The starting design was an 82-residue helical minibinder directed at a bacterial putative pre-16S rRNA nuclease. All structures and binding effects described here were computed, not measured.

Target sequence: MAKVLGLDVGDSKIGIAISDRLGYIAYGVAILKRKNVQRDILYIQKLIRDYHVDELVVGLPIKMDGRRSRQTEKTLIFTKLLRKHLDVPVYTWDERLTTVEAIKTLKSGNIRRKDRARLIDKVAATIILQSYLDRKNYTHAPLDASL

Starting binder sequence: PDDEVRLAGAVIVQLFAKSARRIKDKANRREVAAEIVENMDEMLRGFFKLVFTEEELRGIDERVFQEVVREGKRVMRRVGRE

Two binder helices formed most of the interface. On helix 1, L7, V11 and L15 lay against target D115, I111, L119 and T105, F16 rested on target I25 and Y27, and R22 formed a salt bridge with target D134. Helix 2 ran from the target loop spanning D20 to I25 toward target I31, L119, V123 and T126.

## Variant 1: E35H

With E35H in helix 2, predicted binding was far weaker. The glutamate had formed a salt bridge with target R21 and a hydrogen bond to its backbone, despite lying near the negatively charged target D20. The histidine variant could not be placed reliably on the target, so its contacts offered no explanation.

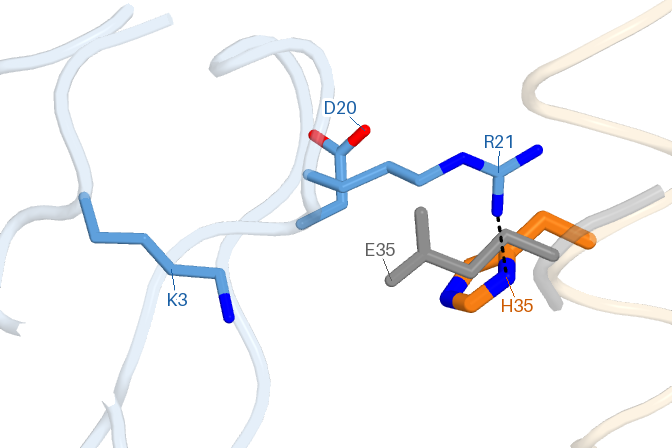
E35H beside target D20 and R21, with the old side chain in gray, the new one in orange and target residues in blue. Here and below, any dashes link polar atoms that lie close in one sampled model; the discussion ignores those that don't recur across predictions.

## Variant 2: S19A

The helix 1 change S19A left predicted binding about the same and was not kept. Alanine touched target I25 as serine had, suggesting that the hydroxyl contributed little in this design.

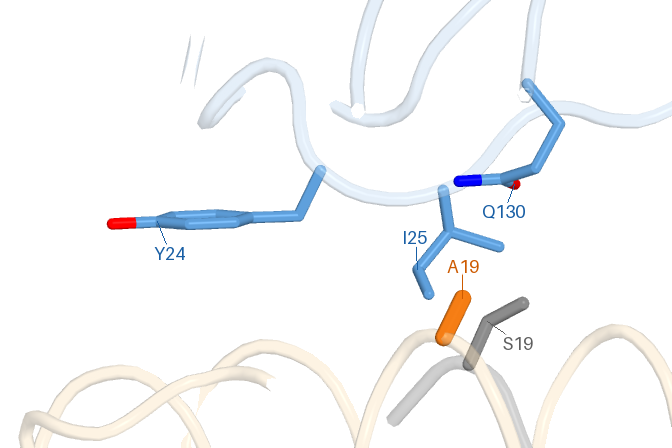
S19A with target Y24, I25 and Q130.

## Variant 3: V51Y

V51Y, in helix 2, gave a better predicted binder, which became the working design. Both residues lay against target L119. The larger ring may have covered more surface, but it gained no new partner that would explain the improvement.

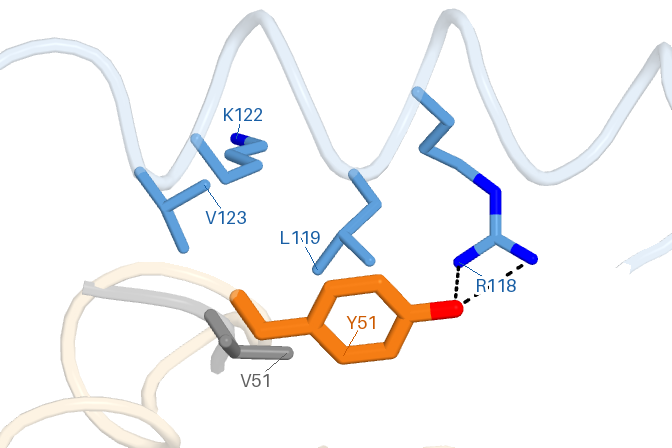
V51Y near target R118, L119, K122 and V123.

## Variant 4: E35D/M43F/L50F

This helix 2 variant, E35D/M43F/L50F, was predicted to bind far worse. It shortened the acid facing target R21 and put rigid rings where M43 had met target Y27 and L50 had met target I31 and V123. No dependable bound arrangement emerged, and the loss could not be assigned to one change.

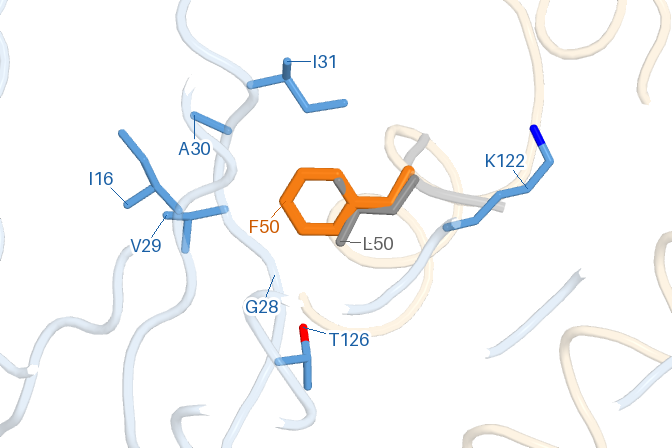
L50F among target I16, G28, I31, K122 and T126.

## Variant 5: F47S

Predicted binding became far stronger with F47S, and the change was carried forward. On helix 2, phenylalanine had rested against target Y27, V123 and T126. Serine instead hydrogen-bonded to the backbone of G28 in a target strand, and the two main chains also bonded directly. Removing the ring probably let the helix approach the strand's polar backbone. Contacts shifted on helix 1 too, where L7 reached target L119 and S19 moved from target I25 to Q130.

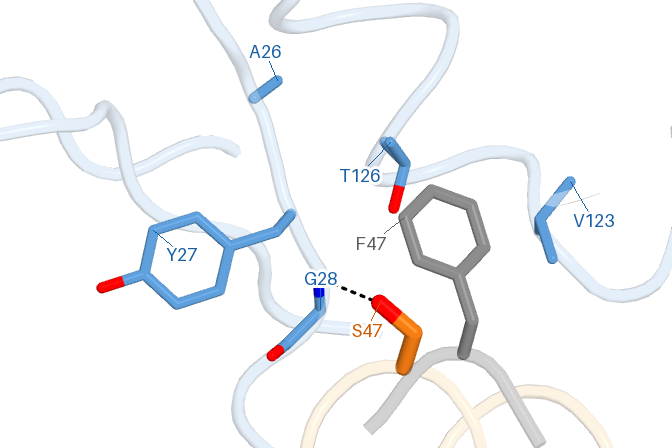
F47S with target Y27, G28, V123 and T126.

## Variant 6: E35N

The E35N variant was predicted to bind better and became the working design. Asparagine settled against target L22, while the salt bridges from binder E35 and E31 to target R21 disappeared. Relief of repulsion from target D20 may have outweighed those losses. Yet histidine had also removed the acid, in the starting design, so the replacement's shape or the surrounding interface probably mattered as well.

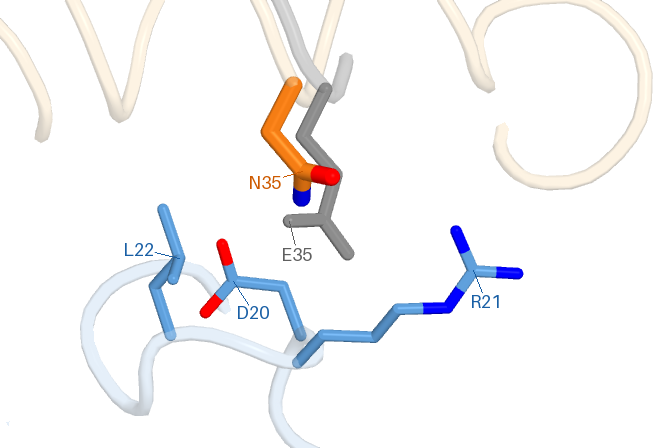
E35N beside target D20, R21 and L22.

## Variant 7: Q14S/L50E/Y51N

Q14S/L50E/Y51N produced a poorer predicted binder. On helix 1, S14 only grazed target G109, which glutamine had contacted. N51 stayed against target K122 but lost the backbone hydrogen bond to it and the contact with target L119. E50 gained hydrogen bonds to target A125 and T126, but placed a charge beside the nonpolar target I31 and V123. Stripping water from a carboxylate is costly and may have contributed, although no change was tested alone.

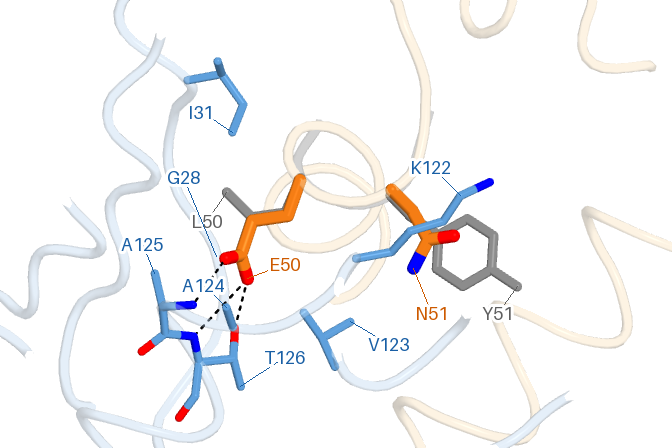
L50E and Y51N with target I31, K122, V123, A125 and T126.

## Variant 8: K18A/I36A/Y51V

With K18A/I36A/Y51V, predicted binding was stronger, and all three changes entered the working design. On helix 1, A18 still touched target T105 without lysine's hydrogen bond. On helix 2, A36 scarcely reached target I25, isoleucine's former partner. The restored V51 touched target K122 but gave up the backbone hydrogen bond and the contact with target L119.

Gains appeared elsewhere: binder L15 met target L106, L50 met target V123, and E42 hydrogen-bonded to target Y27. Smaller side chains may have let the helices settle more favorably, but the credit belonged to the combination.

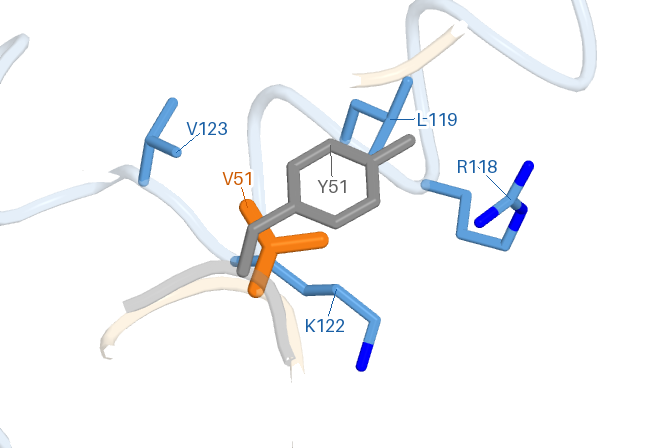
Y51V near target R118, L119, K122 and V123.

## Variant 9: A18N/M43W/K49I

A18N/M43W/K49I was predicted to bind about as well as the working design and was not adopted. N18 added a hydrogen bond to the backbone of target T105. W43 kept methionine's partners, target I25 and Y27, and added D20, while I49 extended from target A30 to I31. The bond between binder E42 and target Y27 was lost, possibly offsetting these additions.

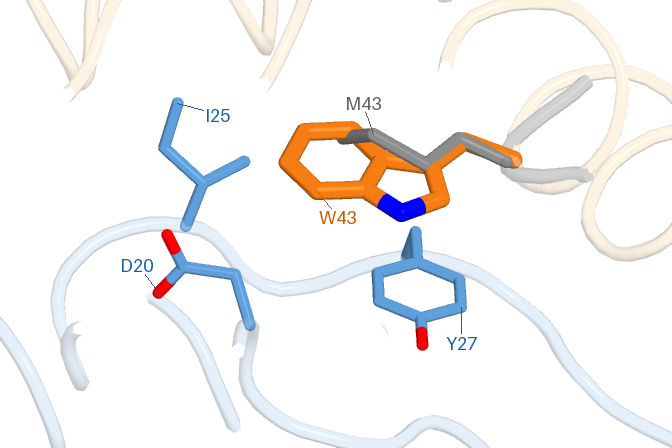
M43W with target D20, I25 and Y27.

## Variant 10: G46S

Predicted binding was essentially unchanged by G46S in helix 2, so glycine stayed. It had only brushed target G28 and V29, whereas serine touched Y27 and hydrogen-bonded to the G28 backbone. This looked like an even trade, since binder E42 lost its bond to target Y27 and neighboring contacts rearranged.

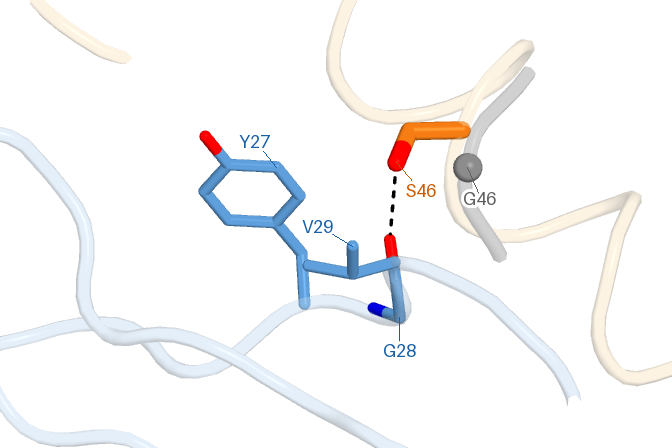
G46S alongside target Y27, G28 and V29.

## Variant 11: M43I/L50S/M76Y

M43I/L50S/M76Y was a far poorer predicted binder. L50 had nestled among target G15, G28, I31 and V123, but serine hardly reached the surface. I43 kept target Y27 and lost I25, while Y76 on helix 4 found no lasting partner where methionine had grazed target I25. Loss of nonpolar packing at position 50 was a plausible cause, though inseparable from the other changes.

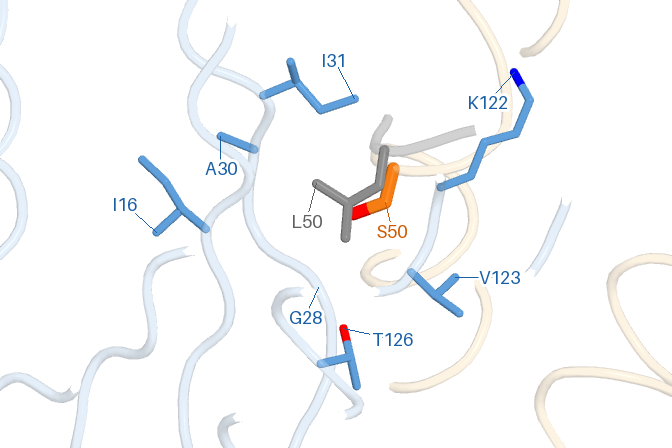
L50S among target G28, I31, K122 and V123.

## Variant 12: L15F

L15F in helix 1 gave a comparable predicted binder and was not retained. The ring kept leucine's contacts with target T105 and L106 and added A102 and I127. The site apparently had room for an aromatic residue, but the contacts did not explain why it brought no benefit.

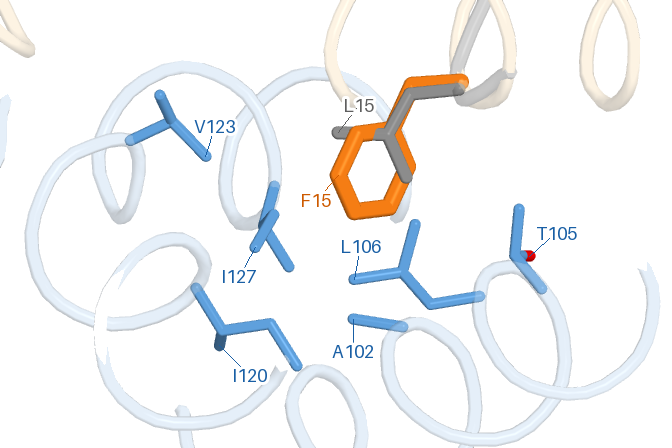
L15F with target A102, T105, L106 and I127.

## Variant 13: M43Y

With M43Y, predicted binding held level, and methionine remained in the working design. Tyrosine preserved the contact with target Y27 but not I25, suggesting that reaching I25 from this position was dispensable.

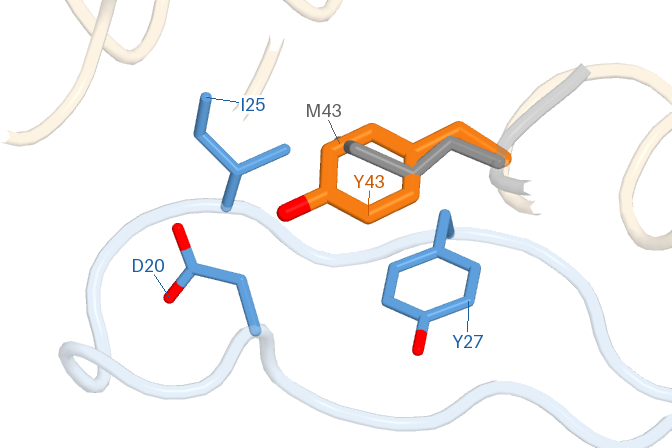
M43Y near target D20, I25 and Y27.

## Variant 14: I23V

The I23V variant was predicted to bind about equally well and was set aside. In the loop after helix 1, valine lay against target Y24 just as isoleucine had, so the extra methyl group seemed unnecessary. A new backbone hydrogen bond to target Y138 brought no evident advantage.

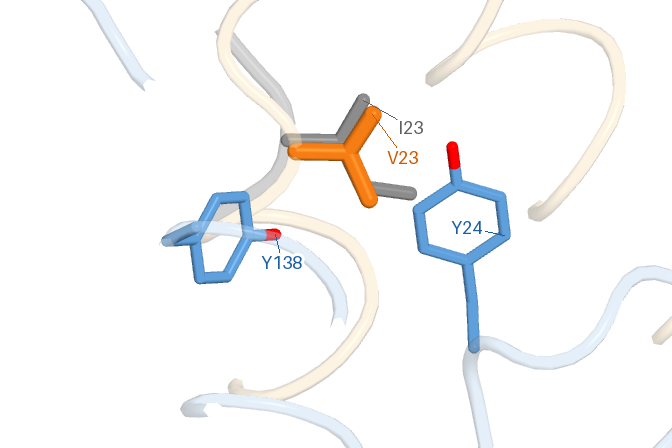
I23V with target Y24 and Y138.

## Variant 15: V32F/M43R/K49R

Predicted binding was far weaker with V32F/M43R/K49R, all in helix 2, and the binder moved on the target. V32 had fitted against target L22, Y24 and I25, whereas F32 lay against D134. R43 left target I25 and Y27 for Q130 and a salt bridge with D134, and R49 left target A30 for Y27 and G28. Binder F16 also lost target I25 and Y27. Added bulk or charge may have dislodged the binder from this patch, but no single change was isolated.

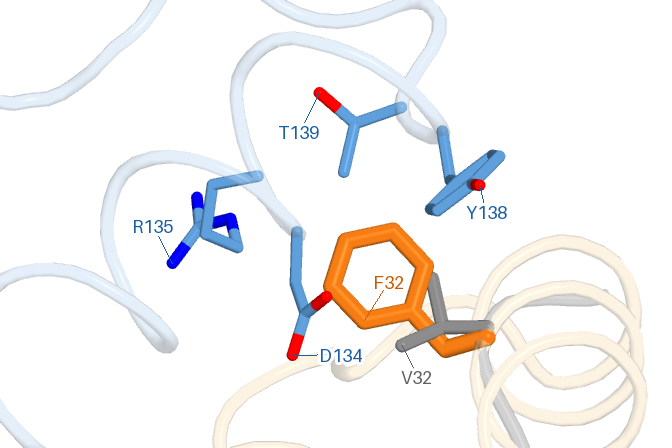
V32F near target D134, R135, Y138 and T139, with the old binder superimposed on the new pose.

## Variant 16: E4P

E4P made little difference to predicted binding and was not kept. The glutamate, early in helix 1, had formed a salt bridge with target R118, while proline made no persistent contact. That ion pair probably contributed little, and proline is often tolerated near the start of a helix.

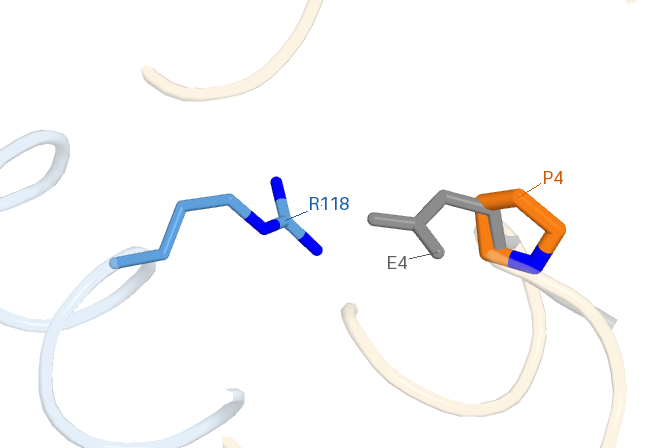
E4P beside target R118.

## The resulting design

The best design was variant 8, which carried K18A/E35N/I36A/F47S relative to the start, with position 51 returned to valine. It was predicted to bind far better than the starting design, and its interface was modelled with confidence.

Final binder sequence: PDDEVRLAGAVIVQLFAASARRIKDKANRREVAANAVENMDEMLRGSFKLVFTEEELRGIDERVFQEVVREGKRVMRRVGRE

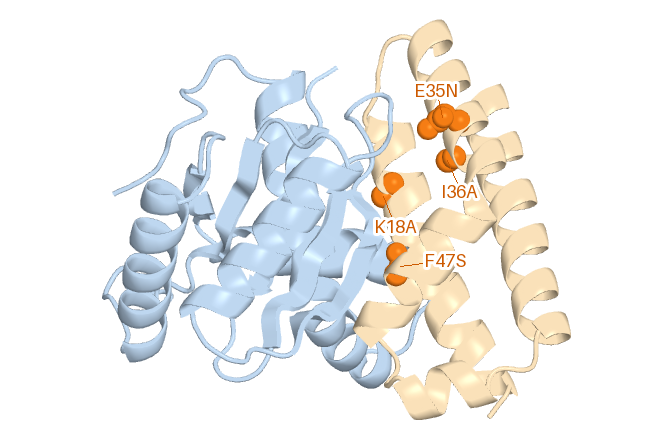
The final complex, with the target in pale blue, the binder in pale orange and side chains that differ from the start as orange spheres.

## What the target wants from a binder

The predictions favored nonpolar side chains on three patches: binder L7, V11 and L15 around target L106, I111 and L119; F16, V32 and M43 around target I25 and Y27; and L50 against target I31 and V123. The clearest single preference was for small, polar serine over phenylalanine at binder position 47, where it bonded to the target G28 backbone. Neutral asparagine was favored at 35, beside target D20 and R21, and alanines at 18 and 36 were favored together with valine at 51.

The predictions argued against histidine at binder position 35. Less certainly, because the changes came in groups, they also argued against replacing L50 or combining a bulky residue at 32 with a charge at 43. Larger side chains at 15, 43 and 46 could be tolerated, but extra contacts alone did not ensure stronger predicted binding.